Q: How can a nanobody grip a site where helices and loops mix charged, polar and oily side chains with exposed backbone? The target is a hemerythrin-like domain-containing protein from Desulfobulbaceae.

Target sequence: MKWNKKYALGIAAIDAQHRQLFRLSDDLDAALQNGIRAEDLDALLLRLKQYATRHFTLEERKMADLNYAGLVEQQKTHEEFVHRFGELHQQLATDGLSEELANLLQLELSGWIRNHVTGMDQQFASFYKSRG

Starting nanobody: QVQLVESGGGLVQAGGSLRLSCGASGTDIRLYLMGWYRQASGKQRELVASILRKGTTFYADSVKGRFTISRDNAKNTVYLQMNSLKPEDTAVYYCKALSLTKRSSRAYWGQGTQVTVSS

Modelled complex:
């Protein structure tokens, strides 16, 4: 799923971060689809984790400032993702590349980011716009 | 040289079934993680299903329960059985062979076969 301006929330800083998350997800997909060295995958995963964590922090702060009722569910979802990401990243560090890890990274990490932006974050965007 | 050729695509009504085949030449599919990917118009290519060398399978959530990946080592062929097809399954479907070590990976791709699901 490519970035599309229809996914824009209308919150400039968040929209910029969503575009960057899509770019990093594209890089991860390309690496796993076309082949990659374990060292380069590790660096990519680190960049993605750091950027996603920054993004979640901004999102949650904005939701809290606006008393968004979905904040607790969003926080739970973000925490689960960061935890699962950490498990998969540690698996790479411990065991290197494997067939299981390649599948899990594509299915769980890249898929989650795209679905998050097009799903739960759009729910927040609707709330934001309805406040008038 | 490794070559993968997909076949079995076509037009089918929603709710119908298709079986895709990926024939390999120049190699033995037992040496690879084999997978099916799809790319809808204007979208990223996405993993649909994969089968590990030891036979373990993985599926995208969107196809679990409807699609089954399998392989026939004697025919050097990988299959994707697609049941309960939906219009959103419309895409070009690609076969991939992935060889990997703990330190790196290399992918080989087929040319793709079109699947179109009409309502």
């Amino acid at each position: 799923m490519k970035w599309n301006k229809k996914y824009a929330l209308g919150i400039a800083a968040i929209d910029a971060q969503h575009r960057q998350l899509f770019r990093l997800s594209d890089d991860l997909d390309a690496a796993l689809q076309n082949g990659i060295r374990a060292e380069d995958l590790d660096a990519l995963l680190l960049r993605l984790k750091q950027y996603a964590t920054r993004h979640f922090t901004l999102e949650e702060r904005k939701m809290a400032d606006l008393n968004y009722a979905g904040l607790v569910e969003q926080q739970k979802t973000h925490e689960e993702f960061v935890h699962r990401f950490g498990e998969l990243h540690q698996q790479l560090a411990t065991d290197g590349l494997s067939e299981e890890l390649a599948n899990l990274l594509q299915l769980e990490l890249s898929g989650w980011i795209r679905n998050h932006v097009t799903g739960m974050d759009q729910q927040f965007a609707s709330f934001y716009k309805s406040r008038g | 040289q490794v070559q993968l050729v997909e076949s079995g695509g076509g037009l089918v009504q929603a709710g119908g079934s298709l079986r895709l085949s990926c024939g390999a030449s120049g190699t033995d599919i037992r040496l690879y993680l084999m997978g099916w990917y799809r790319q809808a118009s204007g979208k990223q290519r996405e993993l649909v299903a994969s089968i590990l060398r030891k036979g373990t399978t993985f599926y995208a959530d969107s196809v679990k329960g409807r699609f089954t990946i399998s392989r026939d080592n004697a025919k050097n062929t990988v299959y994707l059985q697609m049941n309960s097809l939906k219009p959103e399954d419309t895409a070009v479907y690609y076969c991939k062979a992935l060889s990997l070590t703990k330190r790196s990976s290399r992918a080989y791709w087929g040319q793709g076969t079109q699947v179109t699901v009409s309502s």

A: Polar groups that give up water need new partners, and side chains must fit the space available. All structures and binding effects here are computed, not measured. Numbering runs sequentially along each chain rather than following an antibody scheme.

Q: The binder's Arg53 forms a salt bridge and a backbone hydrogen bond with target Glu99, Lys54 has no steady partner, and Ala107 rests against target Asn34. How do R53V, K54N and A107Q together affect the favourability of binding?

A: It is predicted to drop sharply, and the complex cannot be modelled reliably. Valine cannot form the salt bridge and glutamine may crowd Asn34, but no single replacement can be blamed.

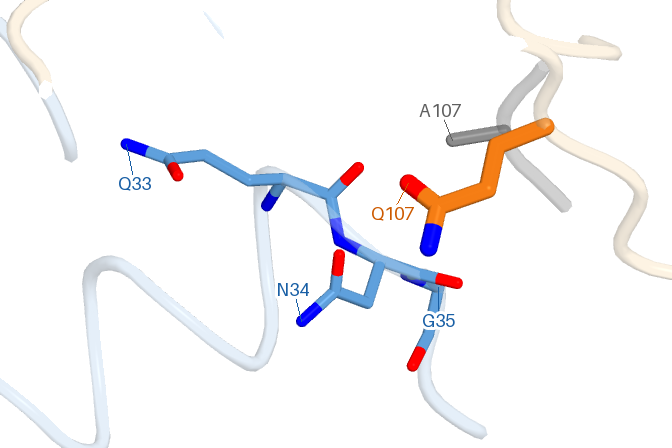
A107Q laid onto the earlier pose near target Gln33, Asn34 and Gly35, with the old side chain gray, the new one orange and target residues blue. Each close-up shows one of several predicted models, with close polar atoms joined by dashes; some don't hold up in repeat predictions, and the text doesn't count them.

Q: Binder Ser105, in CDR3, hydrogen-bonds to the backbone of target Ile36. Does S105E reduce affinity?

A: Yes, the predicted loss is large, with no dependable pose. Glutamate cannot donate a hydrogen bond as serine's hydroxyl does, and probably puts too much bulk and charge beside the target's backbone.

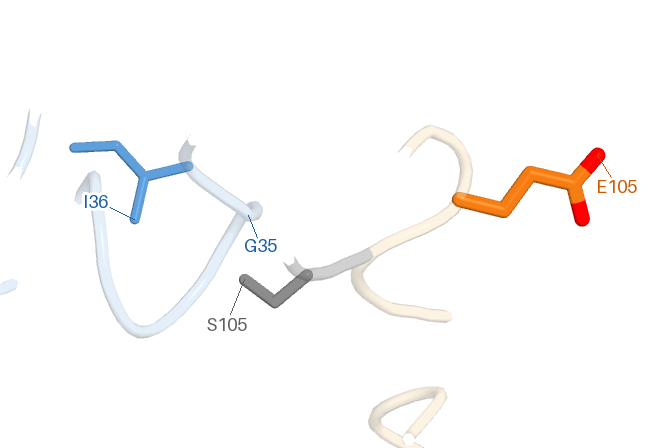
S105E laid onto the earlier pose near target Gly35 and Ile36.

Q: Binder Leu52, in CDR2, lies against target Glu99 and Glu100. Explain what L52F does to binding.

A: It greatly impairs predicted binding, leaving the nanobody's placement uncertain. A rigid aromatic ring may be too large to fit beside these glutamates.

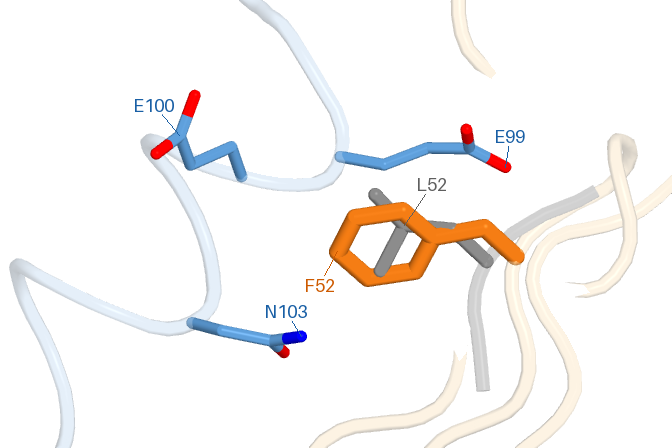
L52F with target Glu99, Glu100 and Asn103.

Q: Binder Ser104 touches target Arg37. Would S104Y count as affinity-maturing?

A: No, predicted affinity stays about flat. Tyrosine also touches Arg37, while binder Gln44 loses contact with target Lys2. There seems to be room for the ring but little reward, so serine stays.

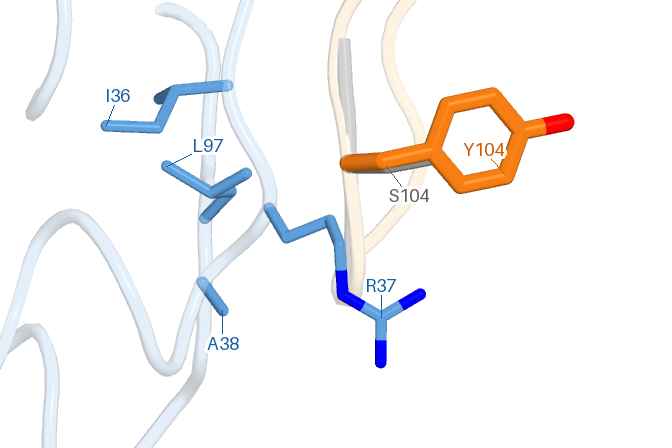
S104Y with target Ile36, Arg37, Ala38 and Leu97.

Q: Binder Arg103 pairs backbone to backbone with target Ala38. How does R103G affect the favourability of binding?

A: It falls steeply in the prediction, and no convincing pose emerges. Glycine has the same backbone bonding groups, so its flexibility may be unsettling the loop that presents them.

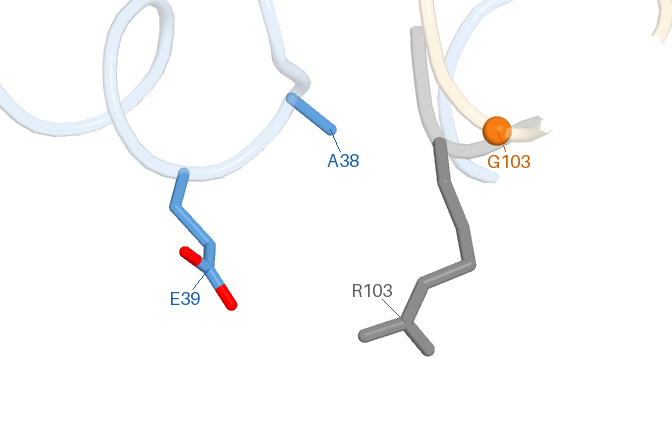
R103G laid onto the earlier pose near target Ala38 and Glu39.

Q: Binder Leu98, in CDR3, only grazes target Leu32. Does L98Y reduce affinity?

A: No, it raises predicted affinity, and this variant becomes the running best. Tyr98 hydrogen-bonds to the backbone of Leu32, and binder Lys96 gains a bond to the backbone of target Gln33. The ring probably holds its hydroxyl where leucine offers no polar partner.

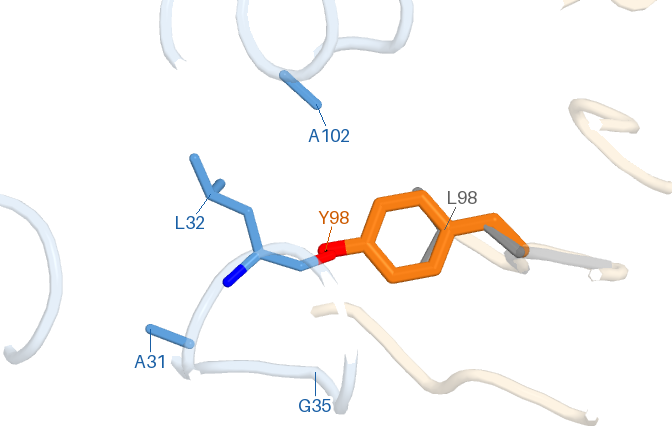
L98Y with target Ala31, Leu32, Gly35 and Ala102.

Q: Binder Leu33, in CDR1, sits against target Glu99. Explain what L33Y does to the running best.

A: It severely weakens predicted binding. Tyr33 still touches Glu99 and adds a hydrogen bond to target Asn103, but binder Ser104 loses contact with target Arg37. The larger ring may shift the nanobody, costing more than the new bond provides.

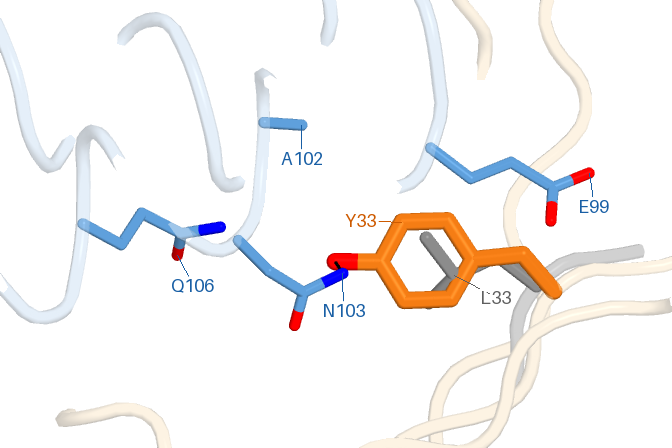
L33Y with target Glu99, Ala102, Asn103 and Gln106.

Q: Binder Arg103 meets target Ala38 through its backbone. Would R103Y mature affinity?

A: No, predicted affinity hardly moves, and arginine stays. The backbone bond survives, and binder Lys102 now touches target Gly96. This suggests that the position needs a suitable backbone shape more than a positive charge.

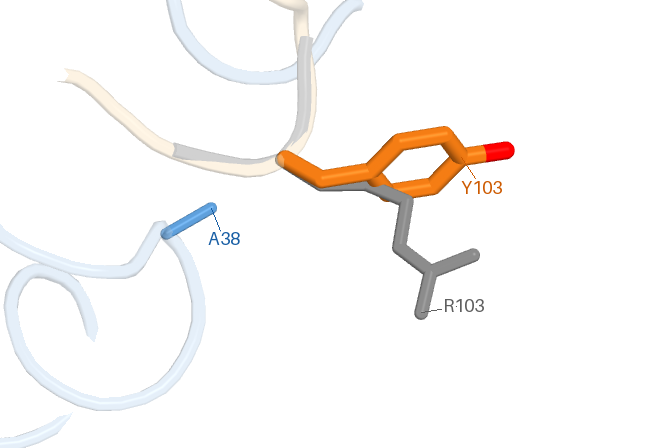
R103Y with target Ala38.

Q: Binder Arg53 bridges to target Glu99, Lys96 bonds to the backbone of target Leu32 and Gln33, and Arg103 pairs with target Ala38. How do R53K, K96R and R103Q together affect the favourability of binding?

A: It is essentially unaffected in the prediction, so none is carried forward. Those bonds all persist, while binder Tyr98 settles against Leu32 and binder Trp109 bonds to target Asn34. Conserved charges and backbone pairing probably preserve the fit, though opposing effects could be cancelling.

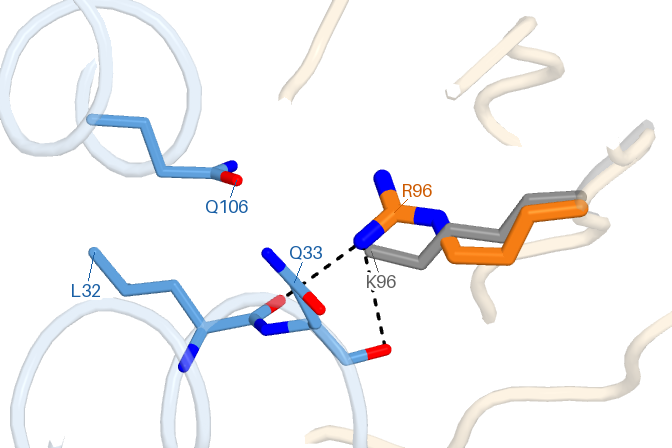
K96R with target Leu32, Gln33 and Gln106.

Q: Binder Ser50 hydrogen-bonds to target Asn103, Arg103 pairs with target Ala38, and Ser104 touches target Arg37. Do S50N, R103L and S104G together reduce affinity?

A: Yes, predicted affinity falls heavily, and the pose is unresolved. Asparagine may crowd its partner, or glycine may loosen CDR3, but the effects cannot be separated.

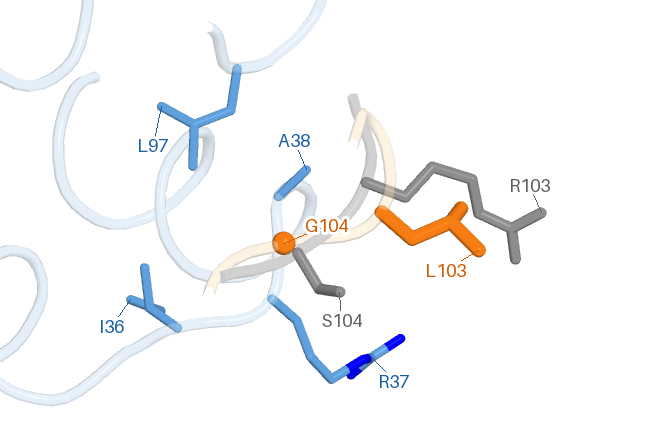
R103L and S104G with target Ile36, Arg37, Ala38 and Leu97.

Q: Binder Lys96 touches target Gln33 and bonds to the backbone there and at Leu32. Explain what K96R does alone.

A: It enhances predicted binding and joins L98Y in the running best. Arg96 keeps those bonds, and binder Tyr98 comes to rest against Leu32. Arginine's broad, flat tip may suit neighbouring backbone carbonyls better. In the earlier combination, R53K or R103Q may have offset this benefit.

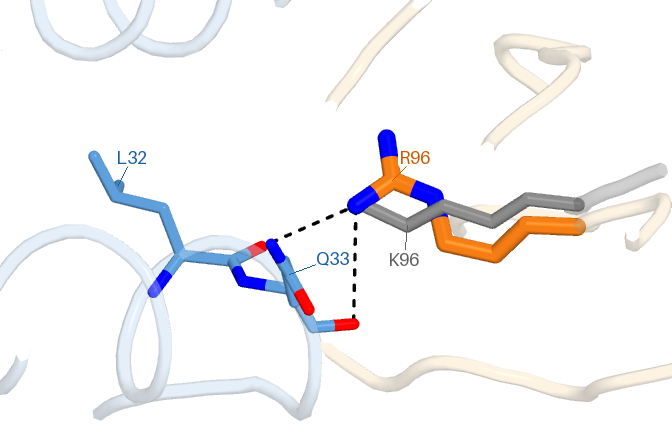
K96R with target Leu32 and Gln33.

Q: Binder Ser50 bonds to target Asn103, Arg53 to target Glu99, and Tyr98 to the backbone of target Leu32. Would S50A, R53D and Y98F together mature affinity?

A: No, they erode predicted affinity badly, with no trustworthy complex. Both hydroxyls disappear, and aspartate would bring a negative charge towards Glu99. Any of these could contribute.

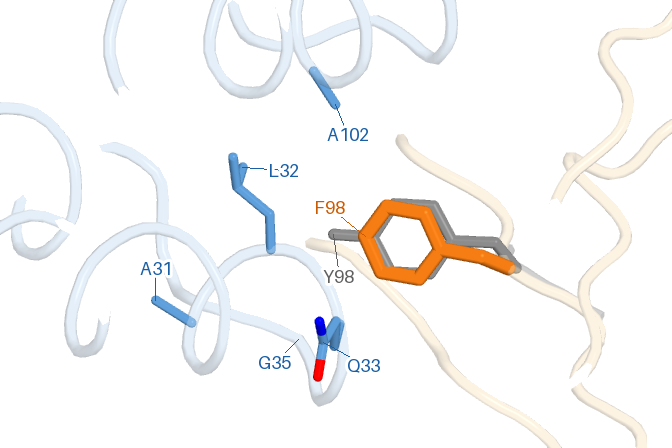
Y98F with target Ala31, Leu32, Gln33, Gly35 and Ala102.

Q: Binder Ala107 rests against target Asn34. How does A107T affect the favourability of binding?

A: It is predicted to go far down, and the docking becomes uncertain. The space probably admits little beyond a methyl group, which also fits the earlier variant containing glutamine here.

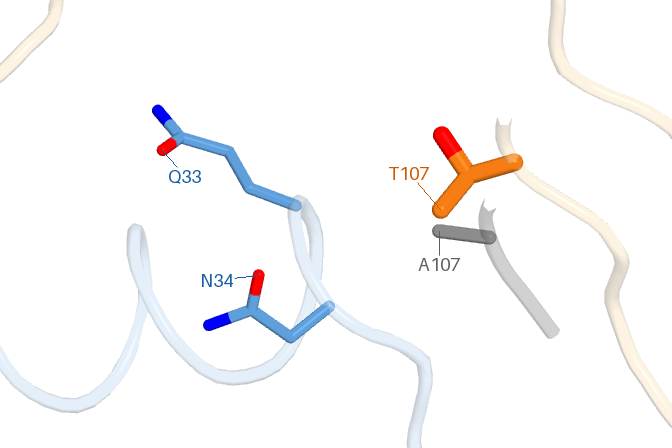
A107T with target Gln33 and Asn34.

Q: Binder Leu52 touches target Glu99, Phe58 spans target Glu100, Asn103, Leu104 and Leu107, and Leu100 lies along target Leu97, Ser98 and Glu99. Do L52A, F58Y and L100V together reduce affinity?

A: No, predicted affinity rises, and all three enter the running best. Ala52 just brushes Glu99, Tyr58 keeps only Asn103, and Val100 retains leucine's partners. Binder Leu33 gains a backbone hydrogen bond with Glu99. Less bulk may let that glutamate settle better, consistent with the L52F result, but no replacement earns the credit alone.

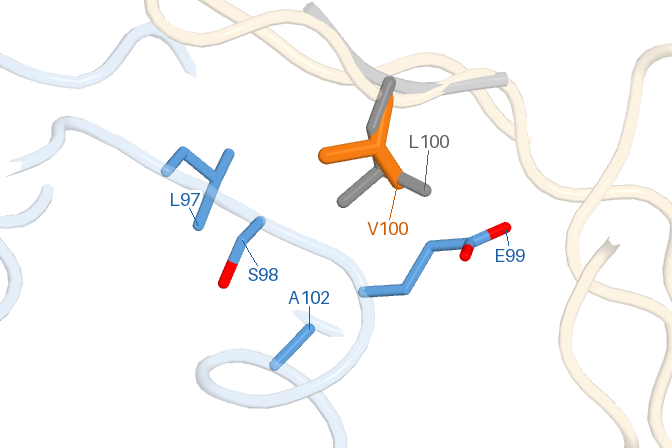
L100V with target Leu97, Ser98, Glu99 and Ala102.

Q: Binder Tyr32 lightly touches target Glu99, Tyr58 lies against target Asn103, and Ser105 bonds to the backbone of target Ile36. Explain what Y32K, Y58S and S105T do together.

A: They strongly impair predicted binding, and no pose is well supported. Threonine's extra methyl could crowd position 105, as glutamate may, but removing the aromatic rings could matter as much.

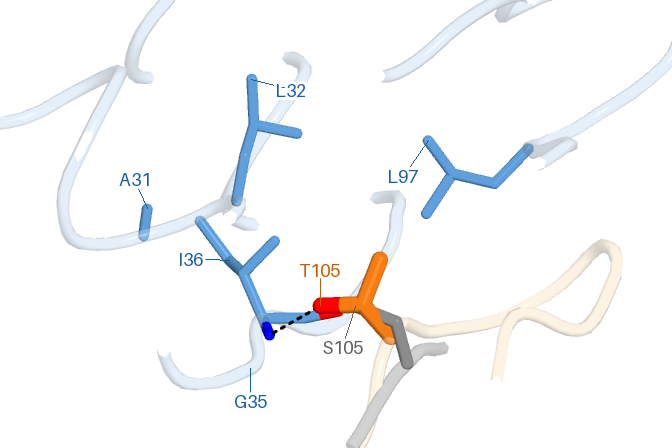
S105T with target Ala31, Leu32, Gly35, Ile36 and Leu97.

Q: Binder Tyr98 rests against target Leu32 and bonds to its backbone. Would Y98K mature affinity?

A: No, it erodes predicted affinity sharply. Lysine keeps the bond but loses the packing. Binder Arg96 loses its bonds to target Leu32 and Gln33, and binder Trp109 its bond to target Asn34. A donor alone seems insufficient: the ring may support this cluster, and a positive charge may repel Arg96.

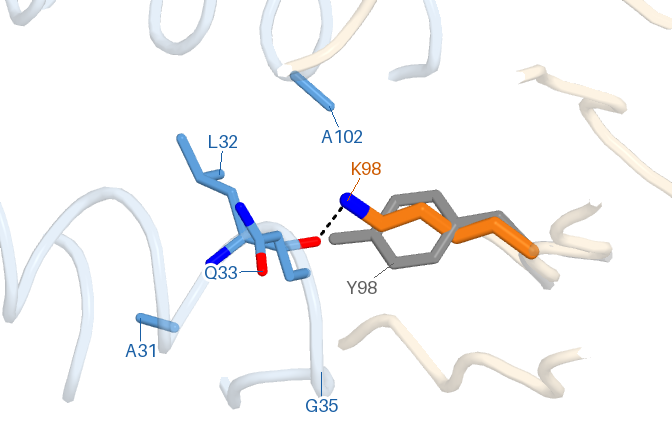
Y98K with target Ala31, Leu32, Gln33, Gly35 and Ala102.

Q: Which design is best overall?

A: The one carrying L52A, F58Y, K96R, Y98 from L98Y, and L100V. Its modelled interface is confident, and it is predicted to bind far better than the starting nanobody.

Final sequence: QVQLVESGGGLVQAGGSLRLSCGASGTDIRLYLMGWYRQASGKQRELVASIARKGTTYYADSVKGRFTISRDNAKNTVYLQMNSLKPEDTAVYYCRAYSVTKRSSRAYWGQGTQVTVSS

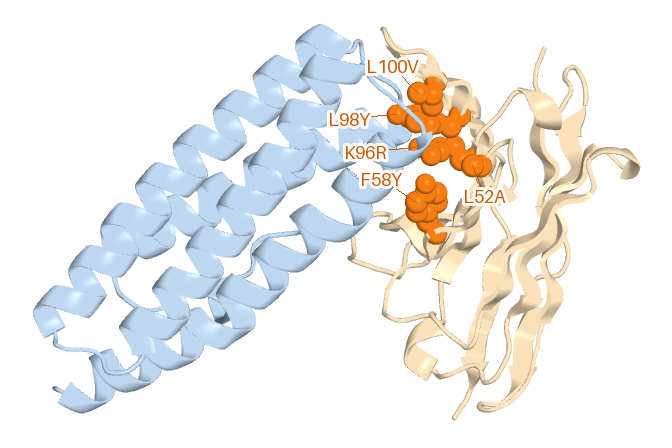
The final complex, with the target pale blue, the binder pale orange and side chains that differ from the start as orange spheres.

Q: What does this target want from a binder?

A: The predictions favour partners for its exposed backbone. Binder Arg96 and Tyr98 serve target Leu32 and Gln33, with tyrosine supplying both a donor and a ring. The backbones of binder residues 102, 103 and 105 pair with target Leu97, Ala38 and Ile36. Small side chains suit the binder here, serine at 105 and alanine at 107, while 103 and 104 each tolerate tyrosine.

Around target Glu99, the favoured designs keep a positive charge at binder position 53 and modest aliphatic side chains at 33, 52 and 100. Binder Ser50 and Tyr58 meet target Asn103, and framework Tyr37, Leu47 and Trp109 extend the interface, though their individual contributions are not isolated.

The predictions argue against aromatic bulk at binder positions 33 and 52, larger residues at 105 and 107, glycine at 103 and lysine at 98. A new hydrogen bond appears to help only when the surrounding fit survives.